Interviewer: The binder covers a helical face and the neighbouring loops of its target, a DUF6933 domain-containing protein from Ferrithrix thermotolerans. The sequence shown may be only one domain of it.
Target: MILCCTLKLRKVLDPSENILSDLEPSPNEWYANLIWIQGRKCLLASHAGTMFSVFAPDIRLSDIRPIGKFLVPLIEAQLDSENLDRQTFGQLDPSCVVVTSTADRSVLGRMTDLALSCEYIVERDGGLKNIDLKDLHYFIQRNITNLADYQQPVKLAAEWGKED
Starting binder, a minibinder of 71 residues: QRRRREKIKVRKAQLQRDRDIIQFLKRKIKEAKKRGGSGAGARLRVLRRRLKKYQRQFNTDKRSLRRLLRQ

The predicted pose of the binder on its target:
């Protein structure tokens, strides 16, 4: 799994995970960012080719060290919740994650919009402790982006797994 | 067709989400004005830029829906 982390996120990862590489950009990469909502750290991660995303509220830095063991189960849980194959984005190995920098500004721009949607839902639900996380994930997987003719991330993910 | 009706349903839902986020941003702007303080100008500039972006997004989504309805 290739994980393109923003600088804010890379600064708080385990130093052994902060590997910069000359990898060719791929739409099968994941992007991750650290965001602050109501003074608490939250993790947002998105599949670059589909914008299929996971949101983890109120994380501790110890929870994301190592990042793969934290993030991969969350991705698999979201695939399960949408009745998608756990191998939709290939085999995700929580102990085999390559951390690199972010290069695609369009993905970053879409993630900025996604973070705002998460902020809205958190406030709508009455704060981080009260969010309906299942509903939040349902909402963000169906938010139209300018990706692939304005399709929903969940539909793009479903087609991604069938391209074989 | 069913695909066209589904696209229309999805676009109507997106317009409602755009409206909800626009109203959320307007509330945040109002709160930031009342709060004041040394950081208020920077917060207001960010919030107003986000609001302008989502107002444009709403207009784009509305035009896109109108095209689907006329096909």
């Amino acid at each position: 799994m290739i994980l393109c982390c923003t600088l804010k996120l890379r600064k708080v990862l385990d130093p052994s995970e902060n590997i910069l590489s000359d990898l060719e950009p791929s739409p099968n990469e994941w992007y991750a960012n650290l965001i602050w909502i109501q003074g608490r750290k939250c993790l947002l991660a998105s599949h670059a080719g589909t914008m299929f995303s996971v949101f983890a509220p109120d994380i501790r830095l110890s929870d994301i060290r190592p990042i793969g063991k934290f993030l991969v189960p969350l991705i698999e849980a979201q695939l399960d919740s949408e009745n998608l194959d756990r191998q939709t984005f290939g085999q995700l190995d929580p102990s085999c994650v390559v951390v690199t920098s972010t290069a695609d500004r369009s993905v970053l721009g879409r993630m900025t919009d996604l973070a705002l949607s998460c902020e809205y839902i958190v406030e709508r639900d009455g704060g981080l402790k009260n969010i309906d996380l299942k509903d939040l994930h349902y909402f963000i997987q169906r938010n139209i982006t300018n990706l692939a003719d304005y399709q929903q991330p969940v539909k793009l993910a479903a087609e991604w797994g069938k391209e074989d | 067709q069913r695909r066209r009706r589904e696209k229309i349903k999805v676009r109507k839902a997106q317009l409602q989400r755009d409206r909800d986020i626009i109203q959320f941003l307007k509330r945040k702007i109002k709160e930031a004005k009342k709060r004041g303080g040394s950081g208020a100008g920077a917060r207001l500039r960010v919030l107003r830029r986000r609001l302008k972006k989502y107002q444009r997004q709403f207009n784009t989504d509305k035009r896109s829906l109108r095209r689907l309805l006329r096909q």
What holds the two together at the start?

Designer: Two binder helices do. On helix 1, Ile21, Phe24 and Leu25 lie against the target's Leu116, and Ile21 and Phe24 also meet its Tyr120. Lys28 pairs with the target's Glu123. Further along, side chains of Arg17 and Gln14 hydrogen-bond to the target's backbone, at Phe139 and Arg142 and at Ile144 respectively. Val10 and Arg11 reach its loops. On helix 2, Lys53 pairs with the target's Asp113 and Tyr54 touches Leu116. The structures and the binding effects are all computed from models; no experiment has tested them. A set of mutations that ranks better becomes the parent sequence; any other set is dropped whole.

Interviewer: The first step combines p.Glu6Asp, p.Ile21Gly and p.Lys53Arg. How does it fare?

Designer: It ranks far worse than the parent sequence, and the model no longer places the binder with confidence. Before, Ile21 covers the target's Leu116 and Tyr120, Lys53 pairs with Asp113, and Glu6 only grazes Lys155. Glycine has no side chain to cover anything, a likely cost, though three mutations share the result.

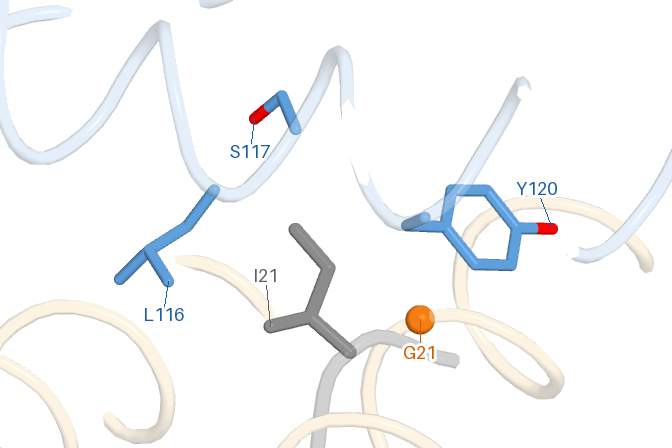
Close-up of p.Ile21Gly, with the old side chain gray, the new one orange and the target's Leu116, Ser117 and Tyr120 blue. These views use one predicted model apiece and draw its polar contacts as dashes; only those that persist from model to model count as bonds in the text.

Interviewer: What do p.Gln14Asp, p.Arg17Lys, p.Ile21Glu and p.Phe24Gln do together?

Designer: They are predicted to weaken binding greatly, with no dependable placement left to read. The parent's Gln14 hydrogen-bonds to the target's Asn143 and to the backbone of Ile144, while Phe24 lies on Leu116, Glu119, Tyr120 and Glu123. Polar side chains at 21 and 24 probably suit the greasy Leu116 poorly, but no single mutation can be blamed.

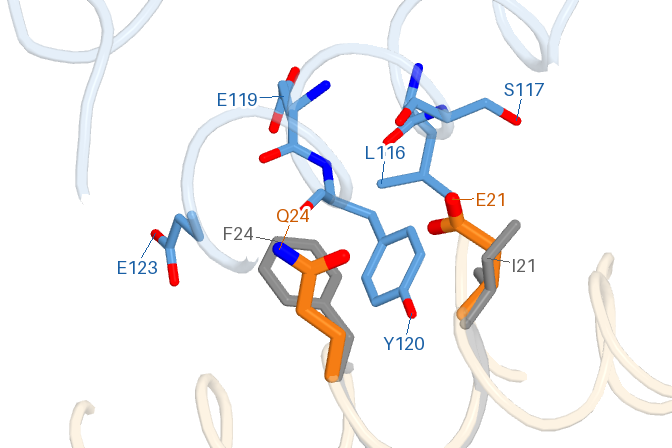
p.Phe24Gln and p.Ile21Glu laid onto the parent's pose, with the target's Leu116, Ser117, Glu119, Tyr120 and Glu123.

Interviewer: And p.Ile21Glu with p.Phe24Met and p.Lys53Asn?

Designer: This set also ranks far worse, and its pose is uncertain. Methionine at 24 is still greasy, but Glu21 brings charge to the place where Ile21 meets the target's Leu116 and Tyr120. Asn53 also lacks the positive charge that Lys53 offers Asp113. Either change may contribute.

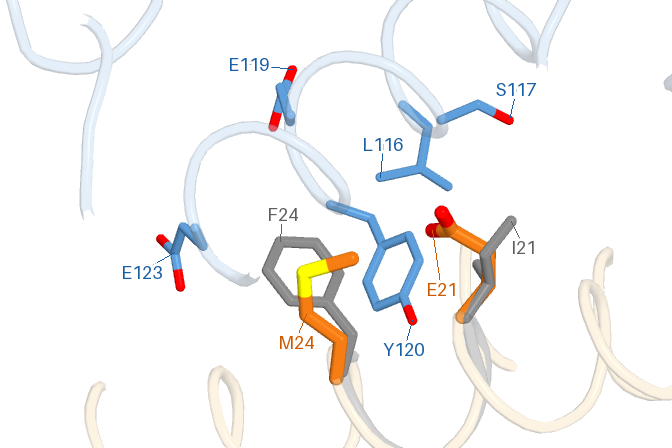
p.Phe24Met and p.Ile21Glu laid onto the parent's pose, with the target's Leu116, Ser117, Glu119, Tyr120 and Glu123.

Interviewer: This step changes p.Val10Met, p.Arg11Leu, p.Arg17Gln and p.Asp20Phe. What happens?

Designer: Predicted binding is much weaker, yet here the contacts can still be read. Met10, Leu11 and Phe20 touch the same target residues as their predecessors: Ile144 and Gln152, Tyr150, and Tyr120. The difference is at 17. Arg17's hydrogen bonds to the backbone of Phe139 and Arg142 vanish, and Gln17 only rests on Asn143. Gln14 loses its bond to Asn143 too. The shorter, uncharged glutamine is a plausible culprit, not an isolated one.

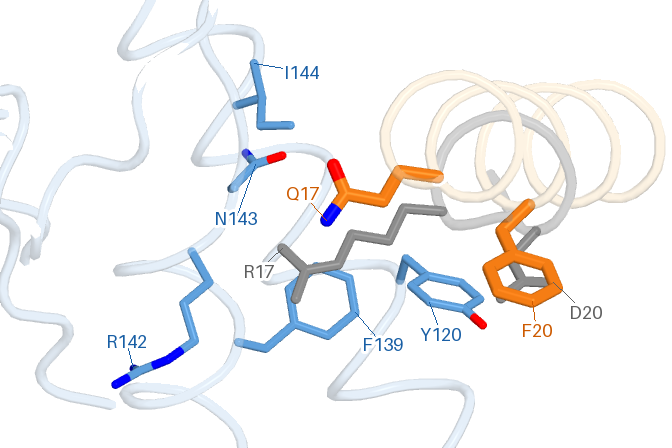
Close-up of p.Arg17Gln and p.Asp20Phe, with the target's Tyr120, Phe139, Arg142, Asn143 and Ile144.

Interviewer: What about p.Arg11Ser, p.Phe24Gln and p.Leu25Val?

Designer: They are expected to impair binding severely, and the modelled position becomes unreliable. In the parent sequence Arg11 lies on the target's Tyr150, while Phe24 and Leu25 share Leu116. All three replacements are smaller, so lost coverage is a reasonable guess.

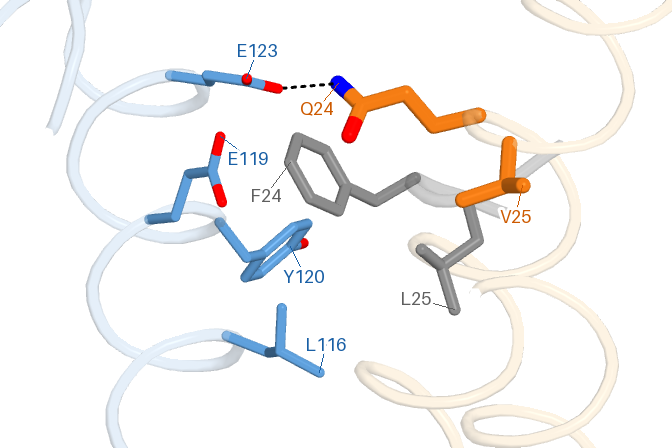
Close-up of p.Phe24Gln and p.Leu25Val, with the target's Leu116, Glu119, Tyr120 and Glu123.

Interviewer: Next come p.Val10Ser, p.Arg11Leu, p.Arg17Phe and p.Phe24Ile.

Designer: Together they rank far below the parent sequence, again without a trustworthy pose. Phe17 cannot replace the charged, hydrogen-bonding side chain that Arg17 offers the backbone of the target's Phe139 and Arg142. That may matter, but Val10, Arg11 and Phe24 all change contact residues as well.

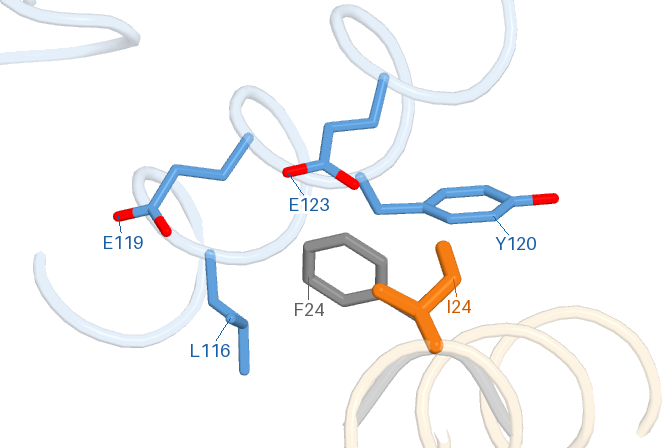
p.Phe24Ile laid onto the parent's pose, with the target's Leu116, Glu119, Tyr120 and Glu123.

Interviewer: Only two mutations here, p.Ile21Leu and p.Lys28Phe. Is that gentler?

Designer: No, predicted binding still drops sharply and the binder's placement is lost. Leu21 is as greasy as Ile21, which touches the target's Leu116 and Tyr120. Phe28, by contrast, has no charge to pair with Glu123 as Lys28 does. That makes position 28 the likelier problem, without proving it.

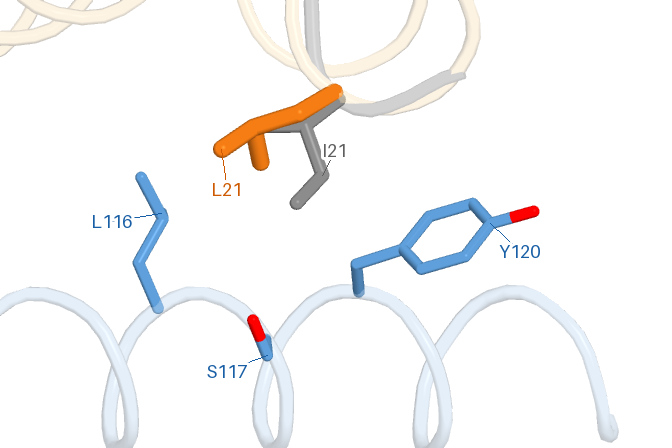
p.Ile21Leu laid onto the parent's pose, with the target's Leu116, Ser117 and Tyr120.

Interviewer: How does the pair p.Arg17Val and p.Asp20Tyr do?

Designer: Much worse than the parent sequence, with no clear pose. Val17 is small and cannot hydrogen-bond through its side chain, so it cannot do Arg17's work at the target's Phe139 and Arg142. Asp20 sits against Tyr120, and what Tyr20 does there is unresolved.

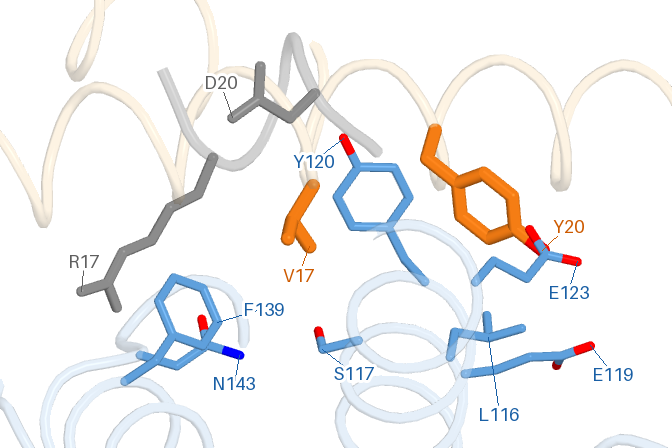
Close-up of p.Arg17Val and p.Asp20Tyr, with the target's Leu116, Ser117, Glu119, Tyr120, Glu123, Phe139 and Asn143.

Interviewer: Here are p.Asp20Glu, p.Phe24Tyr, p.Lys53Phe and p.Tyr54Val.

Designer: The set is predicted to bind far more weakly, and its contacts cannot be trusted. Tyr24 keeps an aromatic ring near the target's Leu116 and Tyr120, so a ring there does not rescue this combination. Phe53 gives up the charge that Lys53 pairs with Asp113, one probable loss among four mutations.

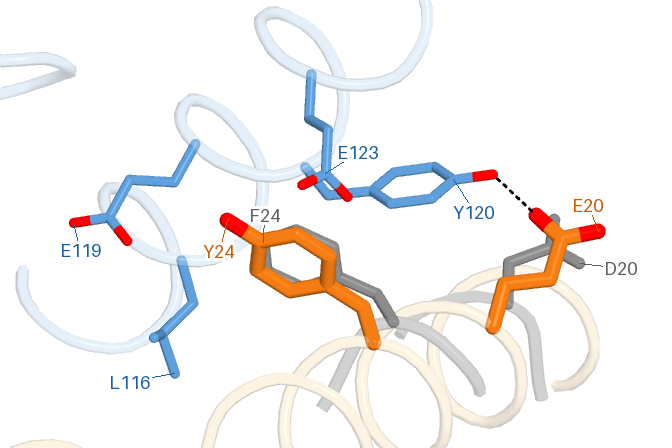
Close-up of p.Phe24Tyr and p.Asp20Glu, with the target's Leu116, Glu119, Tyr120 and Glu123.

Interviewer: Does p.Lys28Arg work alongside p.Asp20Gln, p.Phe24Leu and p.Arg50Phe?

Designer: Not in this company: the set ranks far worse and settles into no firm pose. Arg28 keeps the positive charge facing the target's Glu123, so charge alone does not save it. Leu24 is smaller than Phe24 and may cover Leu116 and Tyr120 less well. Arg50 only brushes Leu116 beforehand.

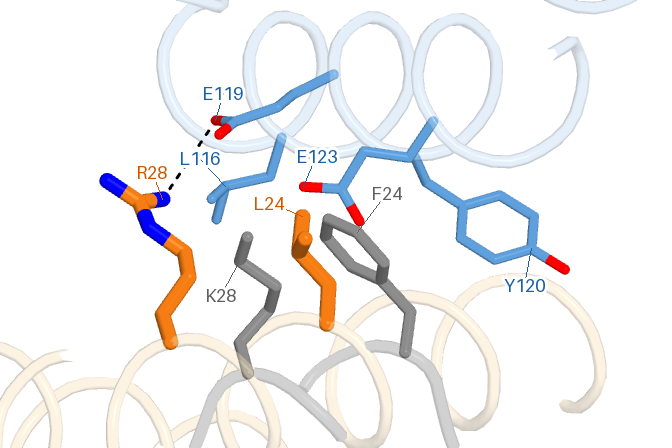
Close-up of p.Phe24Leu and p.Lys28Arg, with the target's Leu116, Glu119, Tyr120 and Glu123.

Interviewer: And p.Asp20Glu with p.Arg50Leu?

Designer: Binding is again predicted to be much poorer, and the pose dissolves. That is hard to explain. Glu20 keeps Asp20's charge, and Arg50 has only a slight contact with the target's Leu116 to lose. The contacts give no convincing reason.

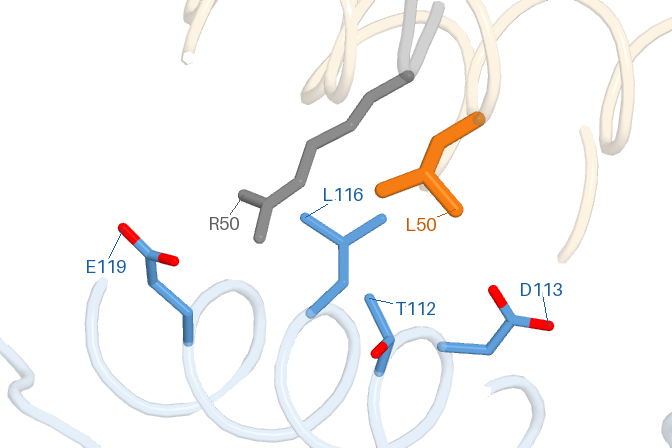
Close-up of p.Arg50Leu, with the target's Thr112, Asp113, Leu116 and Glu119.

Interviewer: This step has p.Glu6Asn, p.Arg11Leu, p.Asp20Val and p.Lys28His.

Designer: It falls far behind the parent sequence, with the interface no longer defined. Histidine is mostly uncharged at neutral pH, so His28 is probably a weaker partner than Lys28 for the target's Glu123. The other three mutations may share the blame.

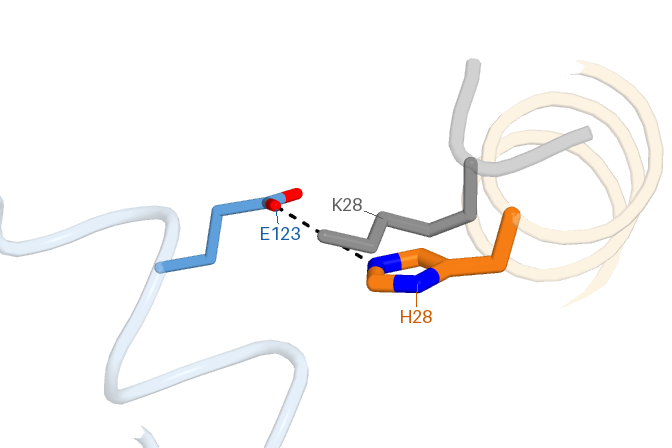
Close-up of p.Lys28His, with the target's Glu123.

Interviewer: What if both aromatics become leucine, p.Phe24Leu and p.Tyr54Leu?

Designer: The double mutation is predicted to impair binding badly, leaving no reliable placement. Phe24 and Tyr54 both touch the target's Leu116 from different helices. Leucine stays greasy but is smaller than either ring, so reduced coverage is a fair inference.

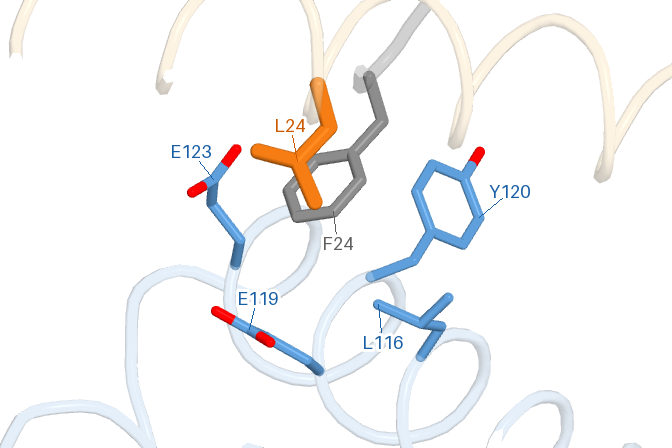
Close-up of p.Phe24Leu, with the target's Leu116, Glu119, Tyr120 and Glu123.

Interviewer: And p.Phe24Leu with p.Leu25Gln and p.Arg50Tyr?

Designer: This one ranks far worse too, and the model cannot fix the binder in place. Leu25 rests on the target's Leu116, where polar Gln25 is probably a poor match. Leu24 and Tyr50 change at the same time, so the cause stays open.

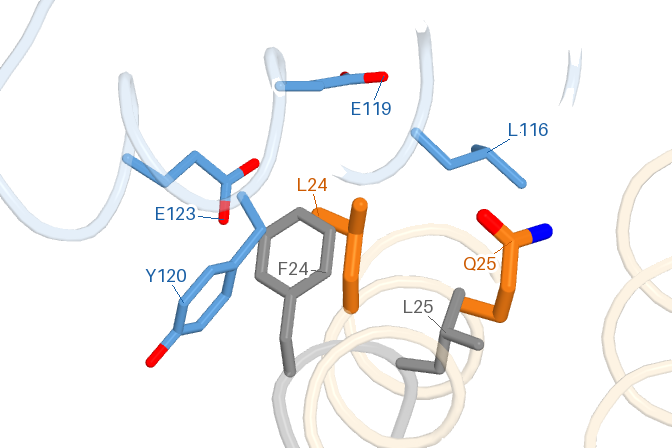
Close-up of p.Phe24Leu and p.Leu25Gln, with the target's Leu116, Glu119, Tyr120 and Glu123.

Interviewer: Now p.Phe24Trp, p.Arg50Asn and p.Asp61His. What is the prediction?

Designer: This set is predicted to bind more tightly and becomes the parent sequence. Trp24 keeps all of Phe24's contacts with the target and adds a hydrogen bond to Glu123. Asn50 now rests on Leu116, and His61 reaches Ile144. Tyr54 gains a hydrogen bond to Ser117, whereas Asp20 and Ile21 lose some contact. Tryptophan's larger, still aromatic side chain may help, but the three mutations arrive together.

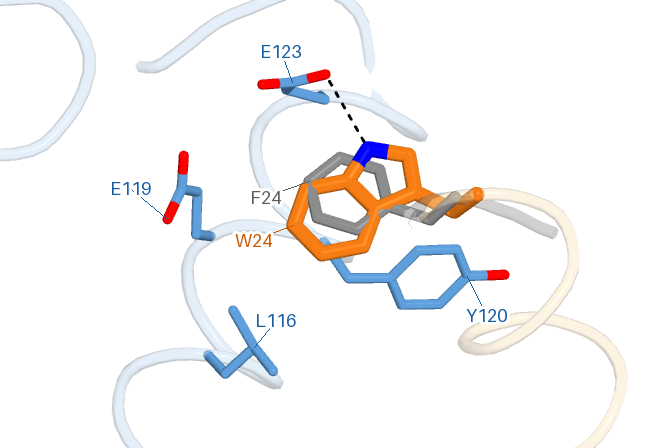
Close-up of p.Phe24Trp, with the target's Leu116, Glu119, Tyr120 and Glu123.

Interviewer: On that new parent, how do p.Arg11Ile, p.Leu25Glu and p.Lys53Thr perform?

Designer: Much worse, so they are dropped. Thr53 barely meets the target's Asp113, where Lys53 forms a salt bridge, and Glu25 has no lasting contact. Lys7 does pair with Asp149, but Glu6 loses Lys155 and Trp24 loses Leu116. Removing the positive charge at 53 is a likely part of the cost.

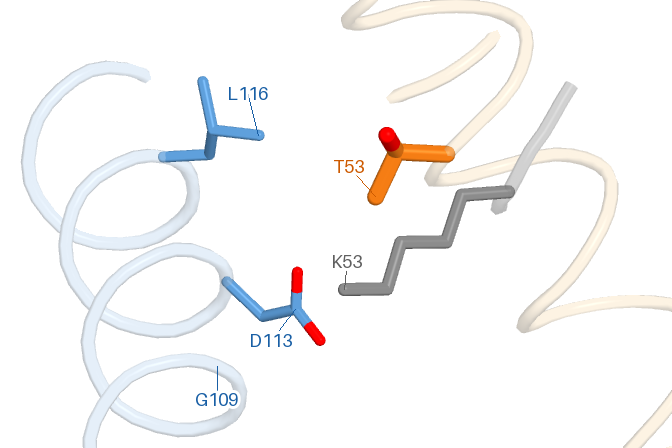
Close-up of p.Lys53Thr, with the target's Gly109, Asp113 and Leu116.

Interviewer: What do p.Lys7Arg and p.Gln57Asn bring?

Designer: The pair ranks better and is carried forward. Arg7 forms a salt bridge with the target's Asp149 and hydrogen-bonds to its backbone, where Lys7 has no steady contact. Asn57 gains a hydrogen bond to Asp113. Arg11 moves from Ile144 to Tyr150 and the backbone of Asp149 and Tyr150. Opposite charges at 7 and 149 probably help, though Asn57 may contribute as well.

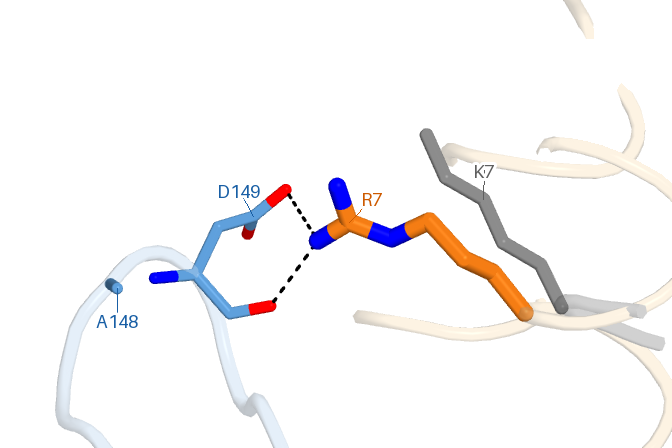
Close-up of p.Lys7Arg, with the target's Ala148 and Asp149.

Interviewer: With those in the parent, what about p.Val10Ala, p.Arg11Phe, p.Lys52Arg and p.Tyr54Asn?

Designer: They are predicted to improve binding again, and they too are kept. Phe11 gives up Arg11's hydrogen bonds but covers both Ile144 and Tyr150 on the target, a plausible match of greasy and aromatic surfaces. Trp24 and Leu25 settle on Leu116. There are losses: Asn54 drops Tyr54's hydrogen bonds to Ser117 and the backbone of Asp113, and Ala10 touches little. Position 52 meets nothing steadily either way.

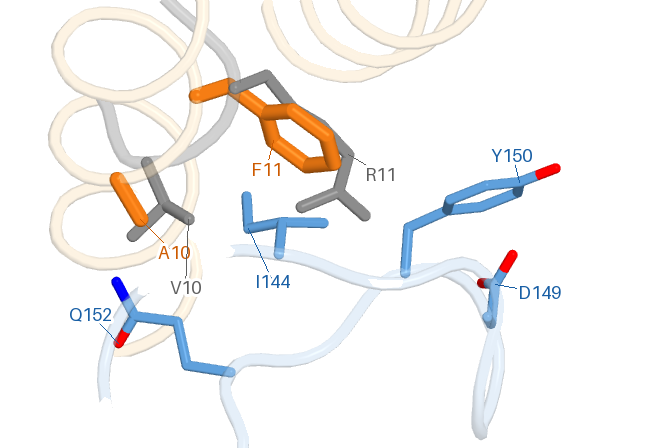
Close-up of p.Arg11Phe and p.Val10Ala, with the target's Ile144, Asp149, Tyr150 and Gln152.

Interviewer: And p.Arg7Asn, p.Arg17Ala, p.Asn57Lys and p.His61Phe on top of that?

Designer: This set ranks worse, though not drastically so, and the parent sequence stands. Phe61 gains firm contact with the target's Ile144 and Tyr150. Against that, Asn7 loses the hydrogen bond to the backbone of Asp149, and Ala17 loses those to Phe139 and Arg142. Lys57 merely grazes Asn143 and Ile144. Alanine's small, nonpolar side chain cannot replace Arg17's hydrogen bonds, a probable cost.

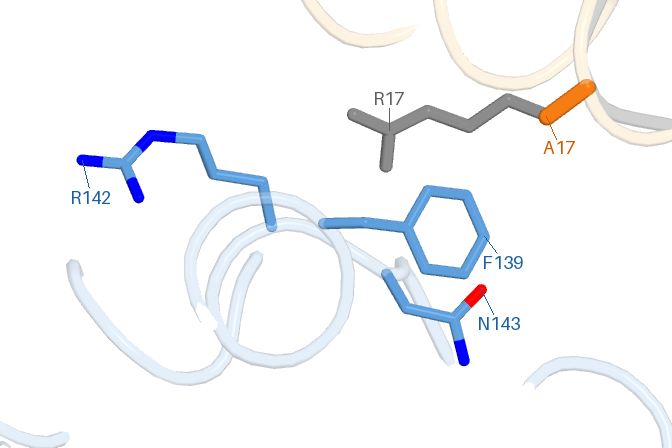
Close-up of p.Arg17Ala, with the target's Phe139, Arg142 and Asn143.

Interviewer: Which sequence is the overall best?

Designer: The one completed by p.Val10Ala, p.Arg11Phe, p.Lys52Arg and p.Tyr54Asn. It ranks far better than the start, and its modelled interface is confident.
Final binder: QRRRRERIKAFKAQLQRDRDIIQWLKRKIKEAKKRGGSGAGARLRVLRRNLRKNQRNFNTHKRSLRRLLRQ

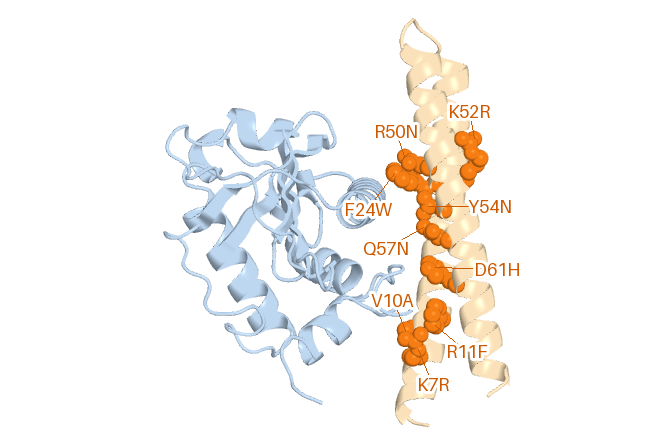
The whole final complex, target pale blue and binder pale orange, with side chains that differ from the start as orange spheres.

Interviewer: So what does this target want from a binder?

Designer: The predictions favor a broad, greasy helix 1 against the target's Leu116 and Tyr120: Ile21, Trp24 and Leu25. At 24, tryptophan appears in a set that improves, while glutamine, methionine, isoleucine, leucine and tyrosine appear only in sets that fail. They also favor keeping Arg17 for the backbone of Phe139 and Arg142, and Gln14 for Asn143 and Ile144. Positive charge suits Lys28 opposite Glu123 and Lys53 opposite Asp113, yet even arginine at either place sits in a failing set, so lysine is the safer choice. Near the loops, Arg7 suits Asp149 and Phe11 suits Ile144 and Tyr150; leucine, isoleucine and serine at 11 do not fare well in their sets. On helix 2, small, polar Asn50 is favored over the bulkier phenylalanine, leucine or tyrosine.

What to avoid is polar or charged residues at 21 and 25, and losing the charge at 17, 28 or 53. Asp20 is best left alone, although its contacts don't say why. Since every step mixes mutations, these are leanings, and testing the changes singly would sharpen them.